Student: The target is a DUF6086 family protein from Actinomycetes: MSQYYEMDGETLWNPATGVSRLFLRQVADFEAELGLPSGIGPMTGDESELDAVAFGAFVKALSAWYQGLHHPVLRALSEGFVVAVLALADRAGTAWGEDVSDPQLRERVPELLRSMAR

The starting design is a 73-residue minibinder: QTVMEQLREAAQIFLEREAQLTADFERRIAAIQANPTEDSPALEKEAIRQFRQLMRKNMKEYRKRVEAILAAN

Modelled complex:
Amino acid sequence: MSQYYEMDGETLWNPATGVSRLFLRQVADFEAELGLPSGIGPMTGDESELDAVAFGAFVKALSAWYQGLHHPVLRALSEGFVVAVLALADRAGTAWGEDVSDPQLRERVPELLRSMAR
Amino acid sequence: QTVMEQLREAAQIFLEREAQLTADFERRIAAIQANPTEDSPALEKEAIRQFRQLMRKNMKEYRKRVEAILAAN
């Protein structure tokens, strides 16, 4: 079984349901951490709609938050999710590159994109 | 009041409404599933449609608040 992440009628990502459920739990955790909605809508009928403006604001806030982290364990625990969100942003056409100078993020986003089903 | 404080206030309005809409939707789905009939798939589909419509409206209102905050600053 798989689920769909869509923006403006276009599929951005089509993960297996288990991957999607874990991602959405992480989305909720980071929404709480930042105090901002992600723009990733509810998963109903195996589809989630992304709002471009809200998602763009979330991407900026998450990027800034991550790059401001000083604690190496917290960076390690957060990195995978941040990379996944940036990969999703790249597919959505949401500008992220000017906000991200971290070399690990810039290296890992293209790597993950090669594995993200569409 | 800072831009971030304004964004957090707008986010709070959205999150409170989202929680209400999600709770109402979950109750509606639970009621349908507790009394299954031949109509249950259609009832679930309609519940999903209405929930998505209300959530789109909630997101649109949040988006407008964010745009207004950013334009003023």
């Amino acid at each position: 079984m798989s689920q769909y992440y869509e923006m403006d009628g276009e599929t951005l990502w089509n993960p297996a349901t288990g991957v999607s459920r874990l991602f959405l739990r992480q989305v909720a955790d980071f929404e709480a951490e930042l105090g901002l909605p992600s723009g990733i809508g509810p998963m109903t009928g195996d589809e989630s709609e992304l709002d471009a403006v809200a998602f763009g604001a979330f991407v900026k806030a998450l990027s800034a938050w991550y790059q401001g982290l000083h604690h190496p364990v917290l960076r390690a625990l957060s990195e995978g999710f941040v990379v996944a969100v940036l990969a999703l942003a790249d597919r959505a056409g949401t500008a992220w590159g000017e906000d991200v100078s971290d070399p690990q993020l810039r290296e890992r986003v293209p790597e993950l994109l090669r594995s993200m089903a569409r | 009041q800072t831009v971030m404080e304004q964004l957090r206030e707008a986010a709070q309005i959205f999150l409170e409404r989202e929680a209400q809409l999600t709770a109402d939707f979950e109750r509606r789905i639970a009621a349908i599933q507790a009394n299954p009939t031949e109509d249950s798939p259609a009832l679930e589909k309609e519940a999903i449609r209405q929930f998505r419509q209300l959530m789109r409206k909630n997101m649109k209102e949040y988006r407008k608040r964010v745009e207004a905050i950013l334009a003023a600053n």

Where do they meet?

Tutor: Mostly along the target's loops. The binder's first helix lies against target Leu36 and Pro37. Its second covers target Pro42 and Thr44 and forms salt bridges with Glu47, Glu49 and Asp51. All structures and binding outcomes here are computed, not measured.

Student: Does Glu18Arg/Arg52Lys/Met55Ala in the binder cost us any binding?

Tutor: No, it brings a large predicted gain and becomes the working design. Arg18 forms a salt bridge with target Glu31, which the like-charged glutamate could not. Lys52 keeps hydrogen bonds to the backbone of target Thr44 and Glu47 but drops arginine's salt bridge, while the smaller Ala55 still touches target Pro42. No single mutation can take the credit.

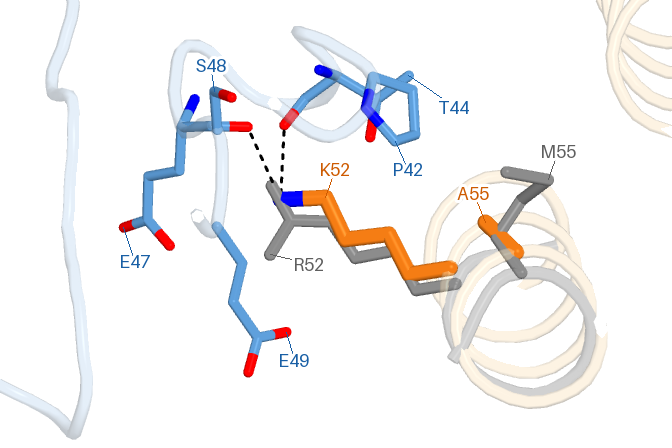
Arg52Lys/Met55Ala near target Pro42, Thr44 and Glu47, with old side chains gray, new ones orange and target residues blue. Only one of the repeated predictions is pictured each time, with dashes for its possible hydrogen bonds; the text goes by what most predictions agree on, which may be fewer bonds.

Student: Does Phe14Ala/Ala55Phe make the binder stickier?

Tutor: No, less sticky in the prediction. Phe55 reaches target Gly41 as well as Pro42, but Ala14 only grazes target Pro37, where the ring used to rest. Either the lost cover or the added bulk could be responsible.

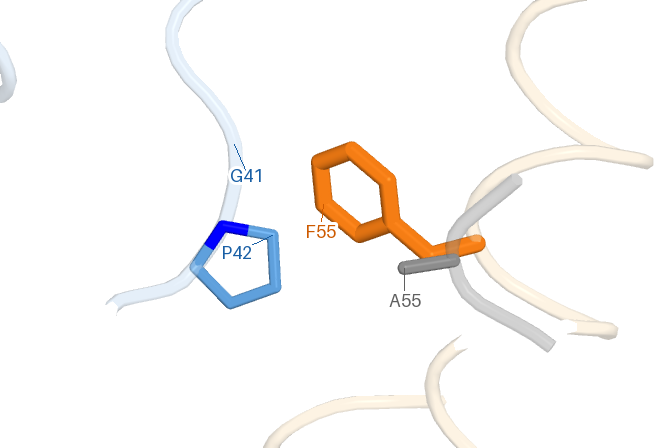
Ala55Phe beside target Gly41 and Pro42.

Student: What consequence does Lys52Ser have?

Tutor: Predicted binding weakens. Serine hydrogen-bonds to target Thr44 but loses lysine's packing there and its bonds to the backbone of Thr44 and Glu47. It is probably too short.

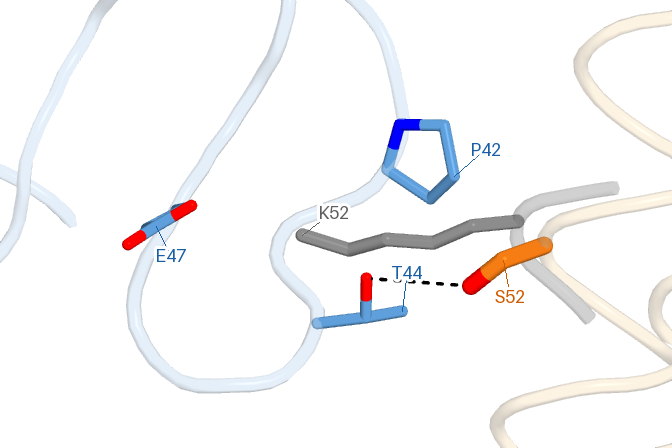
Lys52Ser near target Thr44 and Glu47.

Student: Is it true that Leu15Phe would leave binding unaffected?

Tutor: No, predicted binding rises, and we carry it forward. Leucine only brushes the target, whereas phenylalanine lies against its Glu31, Gly35, Leu36 and Pro37. A broad, nonpolar ring seems to suit this loop, where glycine leaves the backbone exposed.

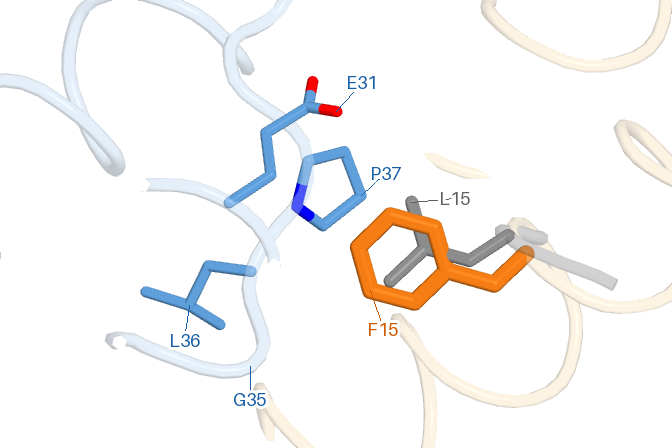
Leu15Phe with target Glu31, Gly35, Leu36 and Pro37.

Student: Does Leu7Lys/Phe14Met/Phe51Leu cost us anything?

Tutor: Yes, some binding is predicted to go. Position 7 stays marginal, Met14 still meets target Pro37, and Leu51 still meets target Pro42 and Thr44. Binder Ala11 slips off the target, and two rings are gone, but the cause is unclear.

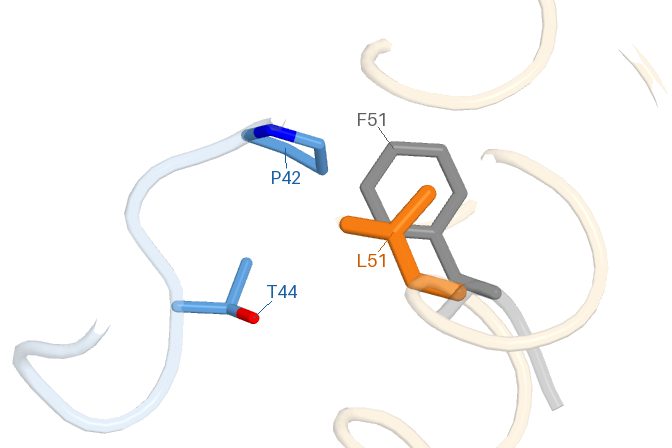
Phe51Leu beside target Pro42 and Thr44.

Student: Is the binder stickier with Phe14Leu/Phe15Thr/Arg18Ser?

Tutor: No, far less sticky in the model. Leu14 keeps touching target Pro37, but the short Thr15 and Ser18 make no lasting contact. That removes both the ring on the loop and the salt bridge to target Glu31.

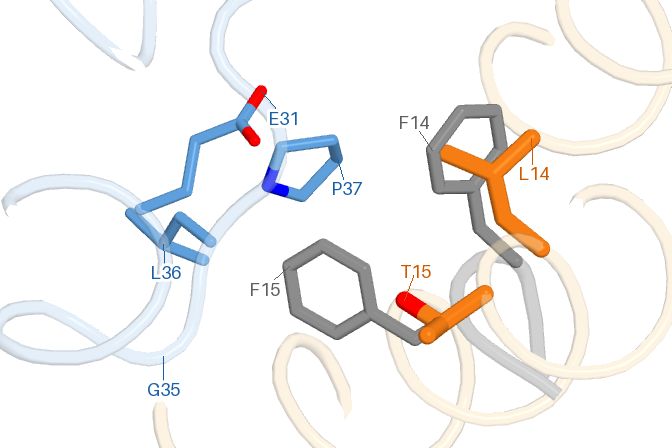
Phe14Leu/Phe15Thr near target Glu31, Leu36 and Pro37.

Student: What does Lys52Arg/Met59Arg do to binding?

Tutor: It becomes much weaker in the prediction, despite new salt bridges from Arg52 to target Glu47 and Arg59 to target Asp51. Position 59 loses methionine's contact with target Gly39. Burying a charge there may be costly, though the mutations aren't separated.

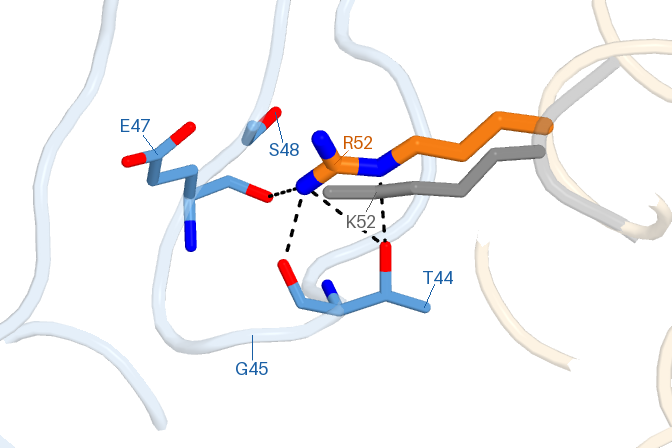
Lys52Arg near target Thr44 and Glu47.

Student: Would Ala11Tyr leave binding unaffected?

Tutor: No, it is predicted to drop. Tyrosine adds target Glu31 and Gly35 to alanine's contacts with Leu36 and Pro37, but binder Phe15 loses Glu31. The two rings may compete for one patch.

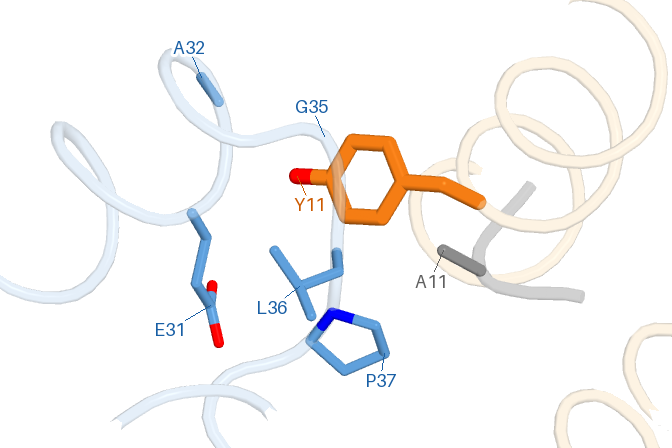
Ala11Tyr with target Glu31, Gly35, Leu36 and Pro37.

Student: Is there a cost to Phe15Trp/Arg63Gln?

Tutor: No, predicted binding holds about level, so the working design stays. Tryptophan covers the same target residues as phenylalanine. Gln63 trades the salt bridge with target Asp51 for a hydrogen bond and still touches target Val53. Both look like workable substitutes.

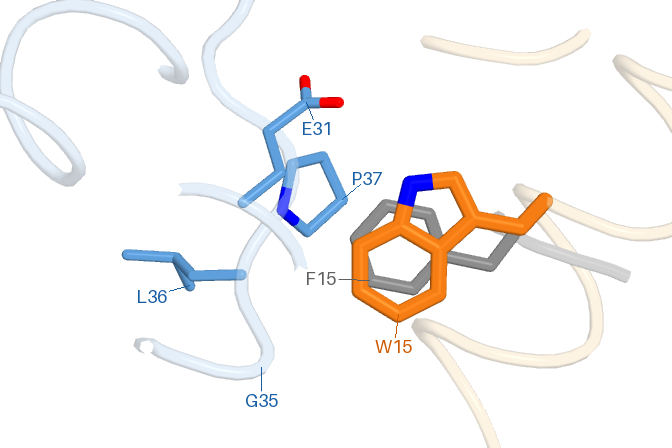
Phe15Trp with target Glu31, Gly35, Leu36 and Pro37.

Student: Does Phe14Met/Lys52Gln/Glu67Asp make it stickier?

Tutor: No, about equally sticky in the model. Met14 keeps target Pro37, Gln52 retains a hydrogen bond to target Thr44, and the shorter Asp67 lets go of target Val53. Glutamine bonds much as serine did, so contacts alone don't explain why this step fares better.

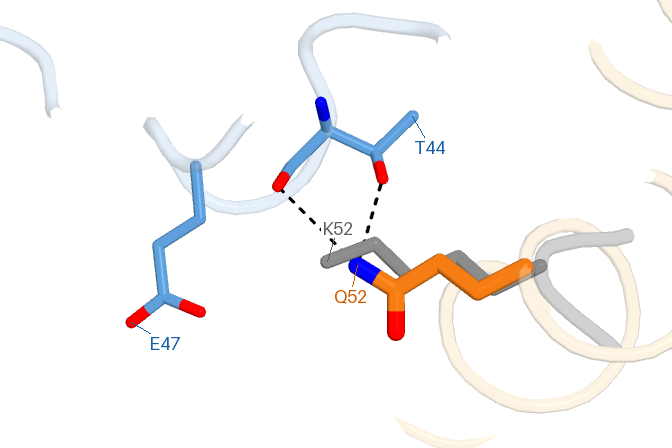
Lys52Gln near target Thr44 and Glu47.

Student: What follows from Met4Ile/Phe15Tyr/Met59Leu?

Tutor: Much weaker predicted binding. Ile4 loses target Leu36, and Leu59 exchanges target Gly39 for Pro37 and Ala54. Tyr15 hydrogen-bonds to the backbone of target Leu36 but gives up phenylalanine's packing. Satisfying its hydroxyl may pull the ring out of place.

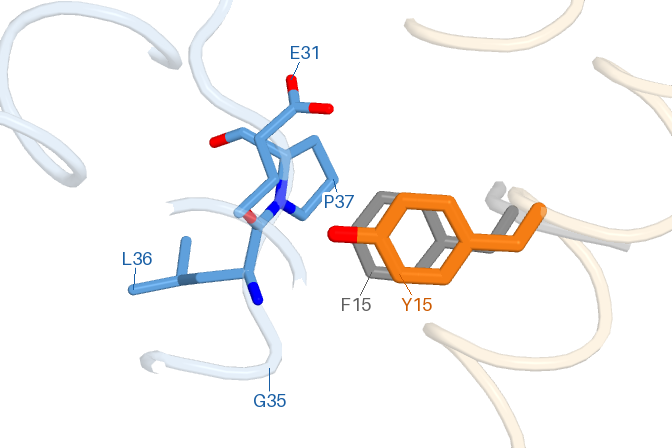
Phe15Tyr near target Gly35, Leu36 and Pro37.

Student: Is binding unaffected by Ala11Ile/Arg18Lys/Tyr62Glu?

Tutor: No, it falls sharply in the prediction, and the binder can't be placed reliably, so the new contacts are unknown. Isoleucine might crowd target Leu36 and Pro37, and glutamate puts a charge where a ring met target Pro37 and Ala54, but these are guesses.

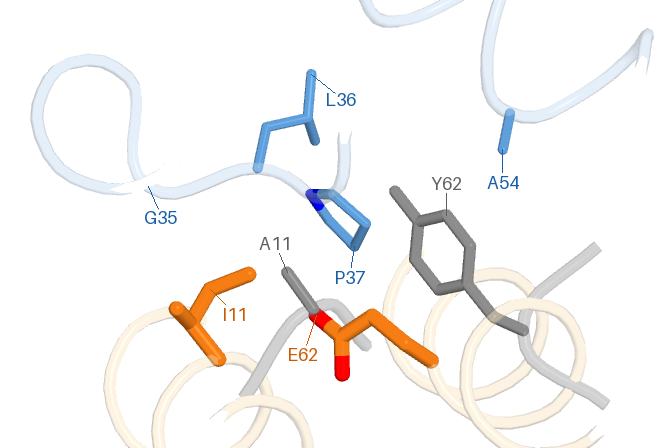
Ala11Ile/Tyr62Glu with target Leu36, Pro37 and Ala54.

Student: Do we lose anything with Tyr62Phe?

Tutor: Yes, predicted binding is lower. The ring keeps target Pro37 but loses Ala54. Tyrosine's hydroxyl may supply useful reach, although it shows no hydrogen bond to the target.

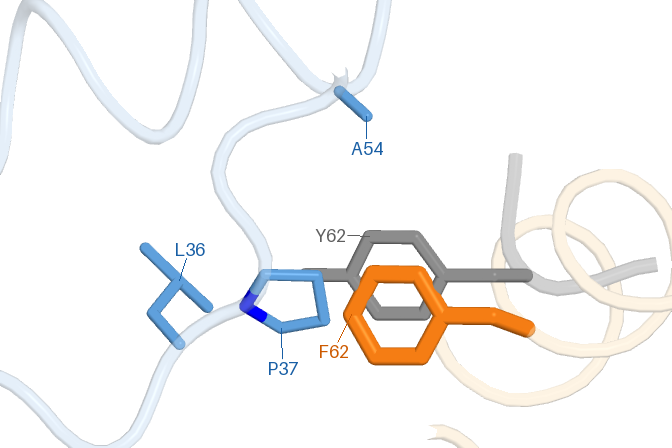
Tyr62Phe near target Pro37 and Ala54.

Student: Does Phe15Tyr/Met59Phe make the binder stickier?

Tutor: No, it is predicted to be far less sticky. Phe59 spreads beyond target Gly39 and Asp51 to Ile40, Gly41 and Ala54. Tyr15 again bonds to the backbone of target Leu36, keeping only Pro37 as packing. Both steps with Tyr15 also replace Met59, so either position could be at fault.

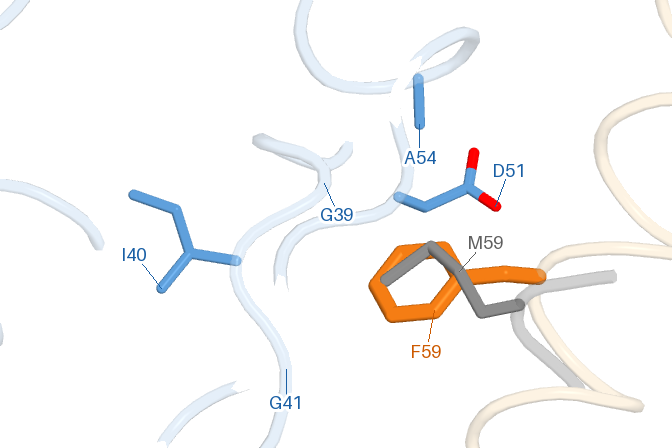
Met59Phe with target Gly39, Ile40, Gly41, Asp51 and Ala54.

Student: What is the consequence of Arg18Gln?

Tutor: Essentially none for predicted binding. The salt bridge to target Glu31 disappears, and glutamine just skims target Pro42. The bridge therefore seems dispensable, which points toward Phe15 as the bigger loss when both went together.

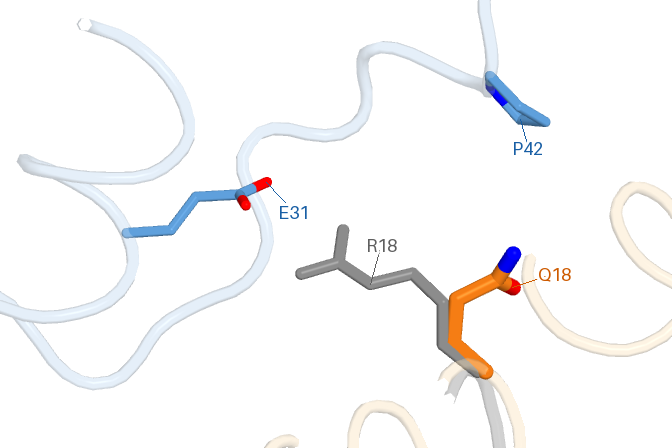
Arg18Gln with target Glu31 and Pro42.

Student: Would Phe15Leu/Ala55Thr/Arg63Glu leave binding as it is?

Tutor: No, predicted binding drops. Thr55 still touches target Pro42, but Leu15 hardly reaches the loop that phenylalanine covered. Glu63 replaces the salt bridge with a negative charge near target Asp51, which probably repels it.

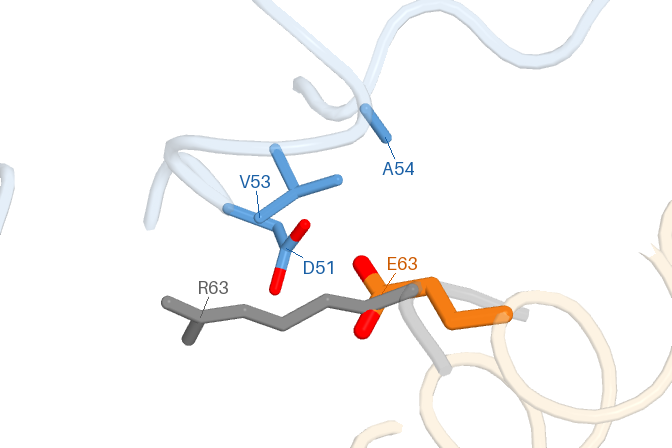
Arg63Glu near target Asp51 and Val53.

Student: Does Gln53Glu/Arg63Lys cost us binding?

Tutor: No, it gains binding in the prediction and becomes the working design. Lys63 keeps arginine's salt bridge to target Asp51 and its packing against Asp51 and Val53. Binder position 53 has no lasting target contact before or after, so the contacts offer no clear explanation.

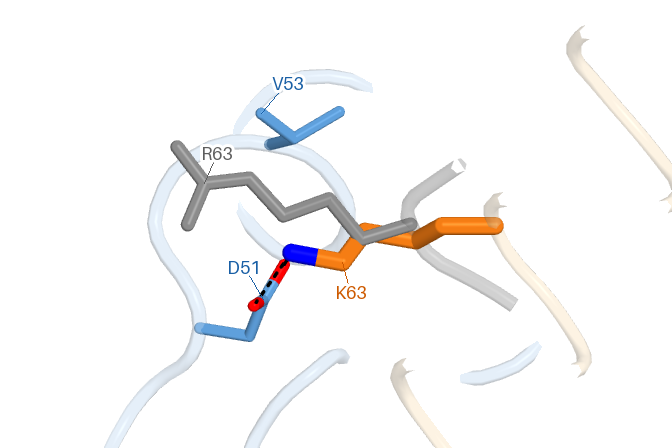
Arg63Lys beside target Asp51 and Val53.

Student: Which design is best overall?

Tutor: That one, with a confidently modelled interface and far stronger predicted binding than the start. It carries Leu15Phe, Glu18Arg, Arg52Lys, Gln53Glu, Met55Ala and Arg63Lys: QTVMEQLREAAQIFFERRAQLTADFERRIAAIQANPTEDSPALEKEAIRQFKELARKNMKEYKKRVEAILAAN

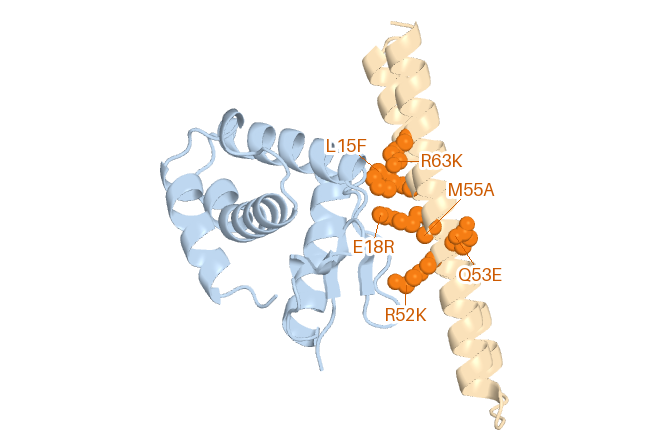
The final complex, with the target pale blue, the binder pale orange and side chains that differ from the start as orange spheres.

Student: So what does this target want from a binder?

Tutor: The predictions favor nonpolar cover for the target loop around Pro37: phenylalanine or perhaps tryptophan at binder position 15, small alanine at 11, phenylalanine or methionine at 14, and tyrosine at 62. Over target Pro42 and Thr44, the best design has Phe51, Ala55 and a long, hydrogen-bonding Lys52. Near target Asp51, the predictions favor Met59 and a positive or neutral polar residue at 63, with lysine in the best design.

They disfavor tyrosine at 11, serine at 52, phenylalanine at 62 and smaller side chains at 15. Tyr15, Glu63 and replacements for Met59 also look risky, though each appears only alongside other mutations. Extra contacts or salt bridges alone do not reliably improve predicted binding.